Q: The target is the CRISPR type III-B/RAMP module-associated protein Cmr5 from Caloramator.

Target sequence: MDKKKLLKEAESMVSFVKRNQYSNFFDHILNLIEIAENSSEDETERKQKFLKLLSLLKDDKNISILGGGKQVKQGLKDFIENHIMVRKYSDYQIANPRLQNLSLTELKYVFGWARRLAGK

Starting binder: MDEEFFEEFLEEFLELAGGDEFLQRVLFRYYLGFLKFYNAFKGELTPKEIRVFKRIMRREFRREYREAARRLQ

A: The structures and binding outcomes here are all computed predictions, not measurements.

Q: What does E44L+L45G+E49F do? In the binder, E44 and E49 form salt bridges with target K52 and K49 respectively, while L45 grazes target I35, K49 and L53.

A: Predicted binding is much weaker, and no reliable pose emerges. Removing acidic partners for the target's lysines is a plausible cause, though glycine may also loosen the binder's loop.

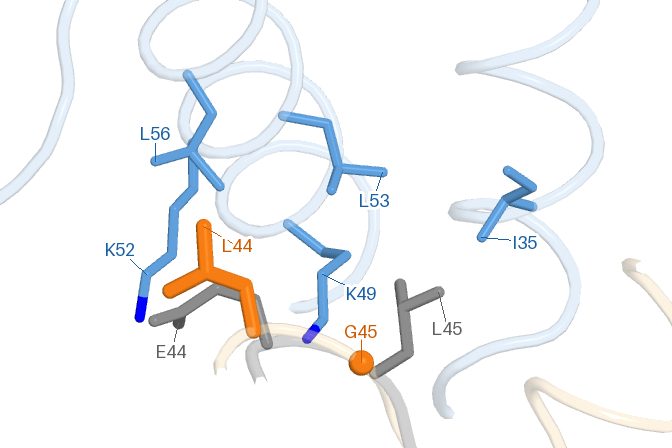
E44L and L45G overlaid on the earlier pose near target K49, K52 and L53, with old side chains gray, new ones orange and target residues blue. Each close-up shows one of several predicted models, with close polar atoms joined by dashes; the text counts only contacts that most of the models share.

Q: And F13V+Y30A+A40I+E44N? F13 has no steady target contact, Y30 brushes target G68, A40 brushes N62, and E44 pairs with K52.

A: This is predicted to strengthen binding and becomes the current lead. I40 packs against target L57, N62, I65 and L66, so filling that mostly hydrophobic patch may help. N44 gives up the salt bridge but keeps a backbone hydrogen bond to target K49.

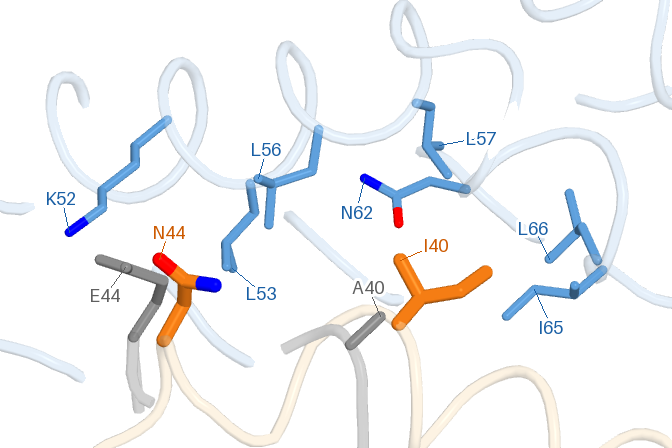
E44N and A40I beside target K52, L57, I65 and L66.

Q: What about L45I+I56S+R59H? L45 rests on target L53, I56 on N31, E34 and I35, and R59 pairs with E34.

A: Predicted binding is far weaker, with no dependable pose. Serine probably covers target I35 poorly, and histidine lacks arginine's reach and steady charge.

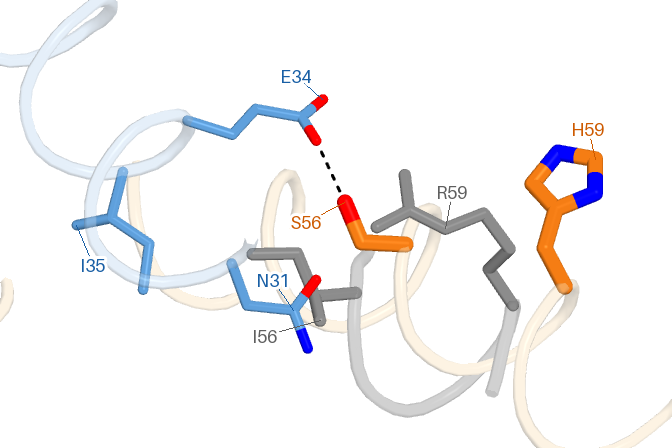
I56S and R59H near target N31, E34 and I35.

Q: How does G33E+K36R+K48R fare? G33 makes no lasting target contact, K36 lies against target I65, and K48 hydrogen-bonds to the backbone of N38.

A: It becomes the current lead, with stronger predicted binding. Both arginines keep the lysines' contacts, and binder F37 gains packing on target H28. E33 stays clear of the target, but replacing glycine may steady the binder's second helix.

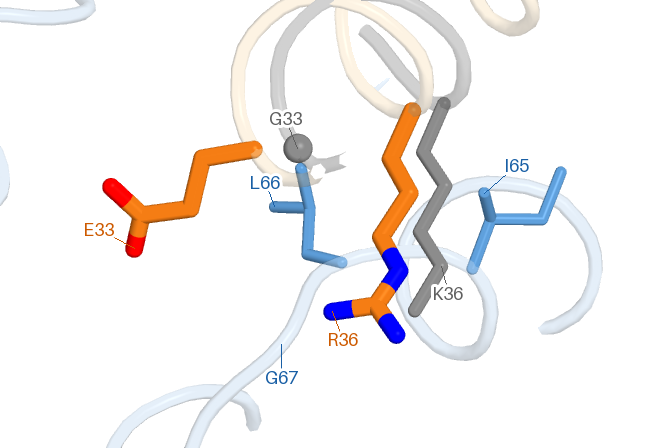
K36R and G33E beside target I65, L66 and G67.

Q: What happens with I40A+F41L? I40 sits on target L57, N62, I65 and L66, and F41 on L32, L53, L56 and L57.

A: The pair is predicted to weaken binding sharply. A40 reaches only target N62, and L41 just skims L32 and L53. Shrinking both neighbors likely leaves the hydrophobic patch underfilled.

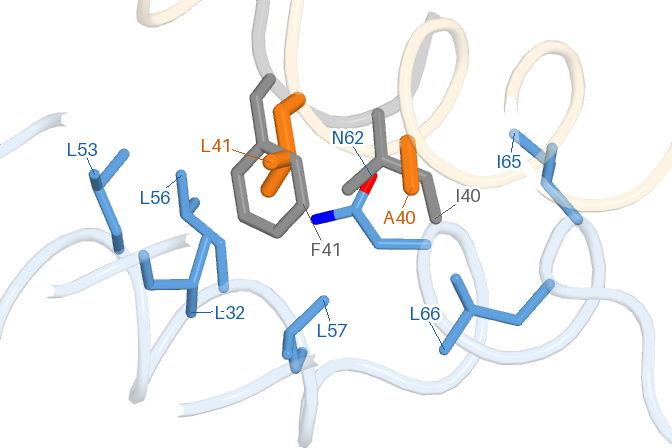
I40A and F41L facing target L32, L53, L57 and L66.

Q: And E49L+V52R? E49 packs on target I35 and S39 and pairs with K49, while V52 nestles against E34, I35 and N38.

A: Predicted binding is much weaker, and the placement is uncertain. Leucine cannot form the salt bridge, and arginine may be too large for valine's niche.

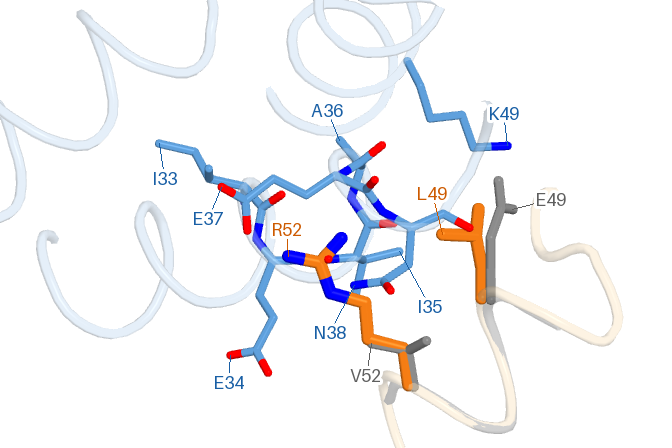
E49L and V52R overlaid on the earlier pose near target I35, N38 and K49.

Q: What comes of E7R+F37M+F41L? E7 has no steady target contact, F37 touches target H28, L32 and L66, and F41 covers L32, L53, L56 and L57.

A: Predicted binding is stronger, making this the current lead. M37 touches target H28, L57 and L66, while L41 packs only on L32. Flexible methionine may compensate for the smaller leucine. F41L is evidently tolerable here, which casts suspicion on I40A in the earlier pair.

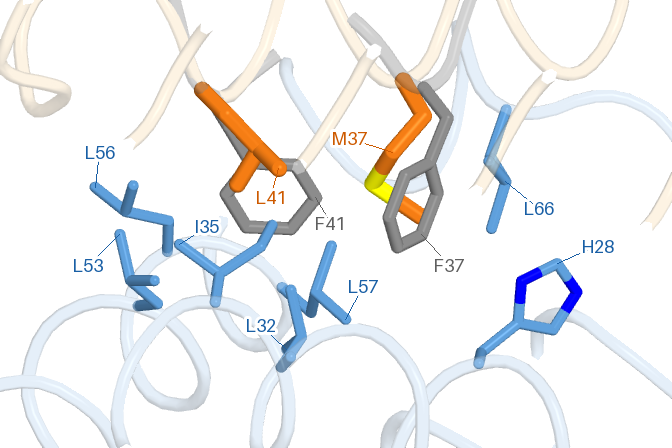
F41L and F37M beside target H28, L32, L57 and L66.

Q: What about R36G+I40T+F53E+R63K? R36 lies on target I65 and L66, I40 on L57, N62 and L66, and F53 on I35; R63 is near the like-charged R115.

A: The mutant is predicted to weaken binding greatly and has no trustworthy pose. Glycine, threonine and glutamate all offer less nonpolar surface, probably eroding the packing.

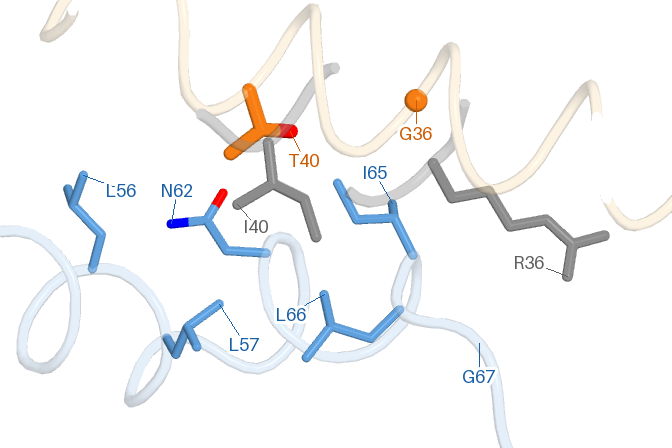
I40T and R36G near target L57, N62, I65 and L66.

Q: And R36N+N44M+R48H+R55L? R36 packs on target I65 and L66, N44 hydrogen-bonds to K49 and K52, R48 bonds to N38's backbone, and R55 pairs with E34.

A: Predicted binding is weaker. N36 bonds to target I65's backbone but leaves L66, M44 loses the K52 hydrogen bond, and H48 retains N38. L55 drops the E34 salt bridge, one likely cost among several.

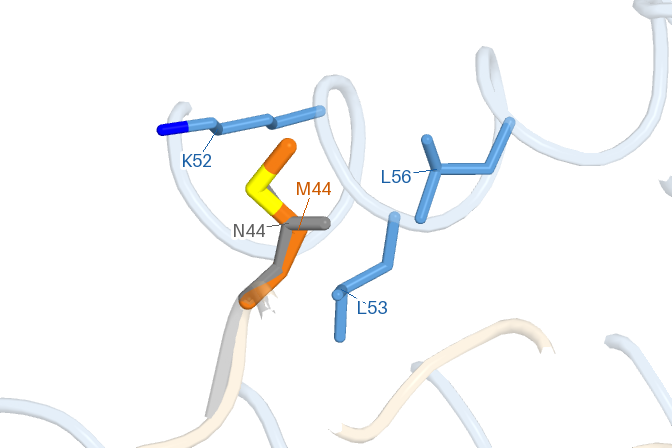
N44M beside target K52, L53 and L56.

Q: How about N44H+E49Q+R63K? N44 contacts target K49, K52 and L56, E49 pairs with K49, and R63 sits near R115.

A: Here predicted binding is far weaker. H44 preserves asparagine's contacts and K63 grazes target D27, but Q49 trades the salt bridge for hydrogen bonds. Binder I40 also slips off target L57 and L66, and L41 off L32. The charge at 49 may help seat the whole interface.

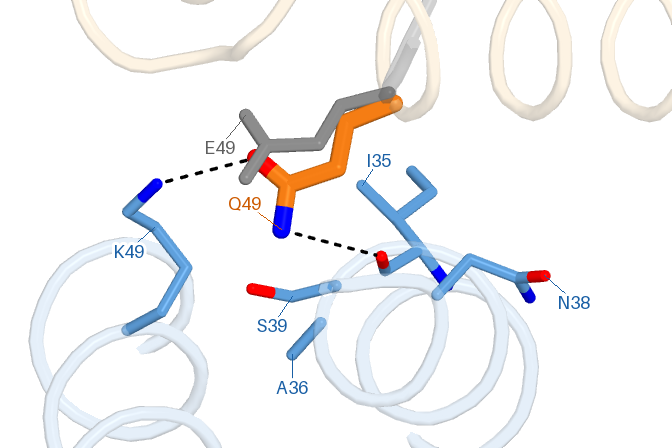
E49Q beside target I35, S39 and K49.

Q: What does F28L+Y38F do? Neither binder residue touches the target steadily.

A: It is predicted to strengthen binding and takes over as the current lead. The replacements make no steady target contact either, so the contacts do not explain the gain.

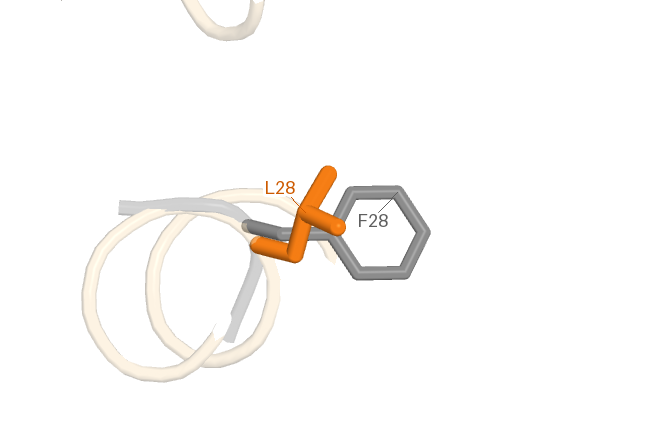
F28L, with no target residue close enough to draw.

Q: And F34S+R36D+F53W+E60S? F34 brushes target N31, R36 rests on I65 and L66, F53 on I35, and E60 is near the like-charged D27.

A: Predicted binding is much weaker. Neither serine holds a target contact, and D36 leaves target I65, touching L66 and bonding to G67's backbone. W53 stays on target I35 while binder I56 loses it, so the bigger ring may disrupt neighboring packing.

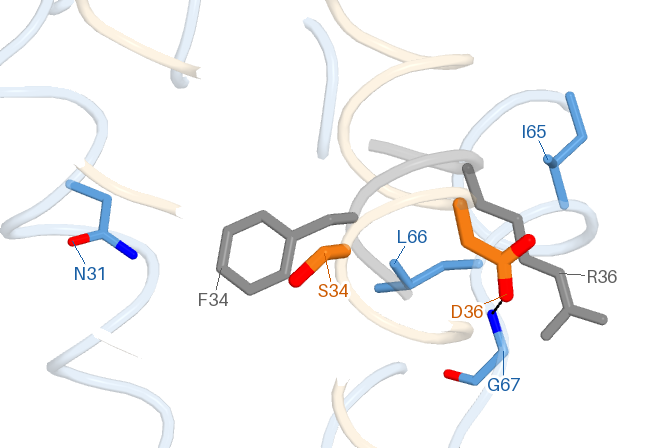
R36D and F34S near target N31, I65, L66 and G67.

Q: What about R36E+E49Q+F53N+R55P? R36 packs on target I65 and L66, F53 on I35, and E49 and R55 pair with K49 and E34 respectively.

A: These edits are predicted to weaken binding severely. The binder docks differently: E36 pairs with target K49, N53 bonds to I65's backbone, and Q49 and P55 lose contact. Lost charges and a proline within the third helix probably undermine the original arrangement.

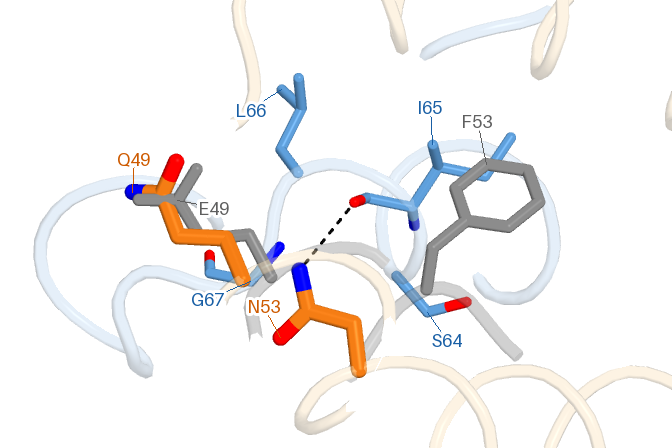
F53N and E49Q near target I65 and L66, with the old binder overlaid on the new pose.

Q: How does R36A+L41F+L45H+I56A turn out? R36 touches target I65 and L66, L41 touches L32 and L53, L45 touches L53, and I56 covers N31, E34 and I35.

A: Predicted binding is far weaker, without a settled pose. The alanines likely leave gaps, and histidine may suit target L53 poorly. Phenylalanine at 41 served in earlier leads, so it is a less obvious suspect.

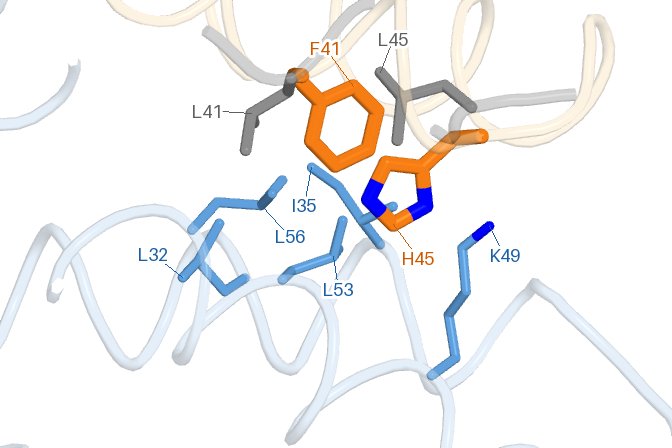
L41F and L45H overlaid on the earlier pose near target L32, L53 and L56.

Q: And F5A+L10G+N39A? None of these binder residues has a steady target contact.

A: The set is predicted to weaken binding. The new residues also stay off the target, so the cause may be internal: smaller side chains and a glycine could destabilize the first helix.

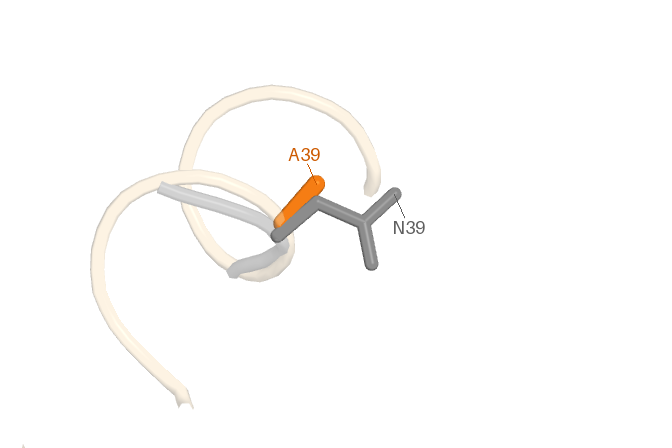
N39A, with no target residue near enough to draw.

Q: What happens with N44M+L45I+V52E? N44 bonds through its backbone to target K49 and packs on K52 and L56, L45 rests on L53, and V52 on E34, I35 and N38.

A: Predicted binding is much weaker, and no clear pose forms. Glutamate at 52 could repel target E34, and isoleucine's branching may fit the loop poorly.

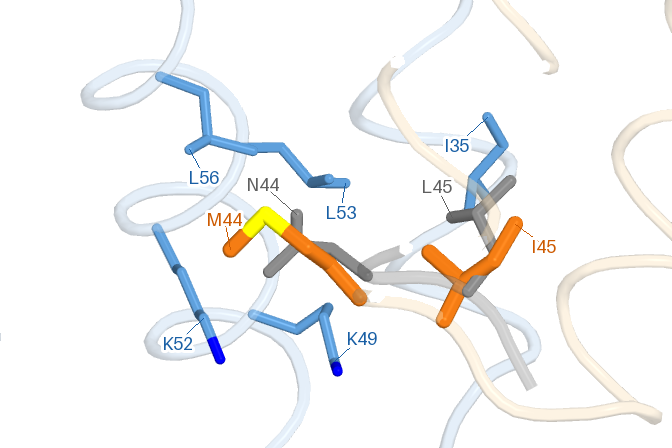
N44M and L45I near target K49, K52, L53 and L56.

Q: Which design is best overall?

A: The F28L+Y38F mutant, which also carries F13V+Y30A+A40I+E44N, G33E+K36R+K48R and E7R+F37M+F41L. Its modeled interface is confident, and its predicted binding is far stronger than the starting binder's.

Final sequence: MDEEFFREFLEEVLELAGGDEFLQRVLLRAYLEFLRMFNILKGNLTPREIRVFKRIMRREFRREYREAARRLQ

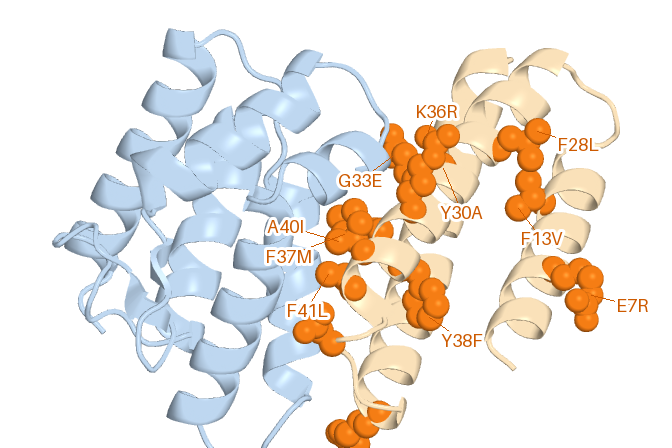
The final complex, with the target pale blue, the binder pale orange and side chains that differ from the start as orange spheres.

Q: What does this target want from a binder?

A: No edit was tested alone, so each position's role is inferred. The predictions favor hydrophobic side chains, such as binder M37, I40, L41 and L45, over target L32, L53, L57 and L66, with R36's long chain lying on I65. They also favor nonpolar V52, F53 and I56 around target I35.

Among polar contacts, they favor binder E49 opposite target K49, arginines at 55 and 59 opposite E34, and R48 bonding to N38's backbone. Position 44 can do without a charge.

The things to avoid are small or polar residues at binder 40 and 56, a charge at 52, a neutral residue at 49, and glycine or proline substitutions within the helices.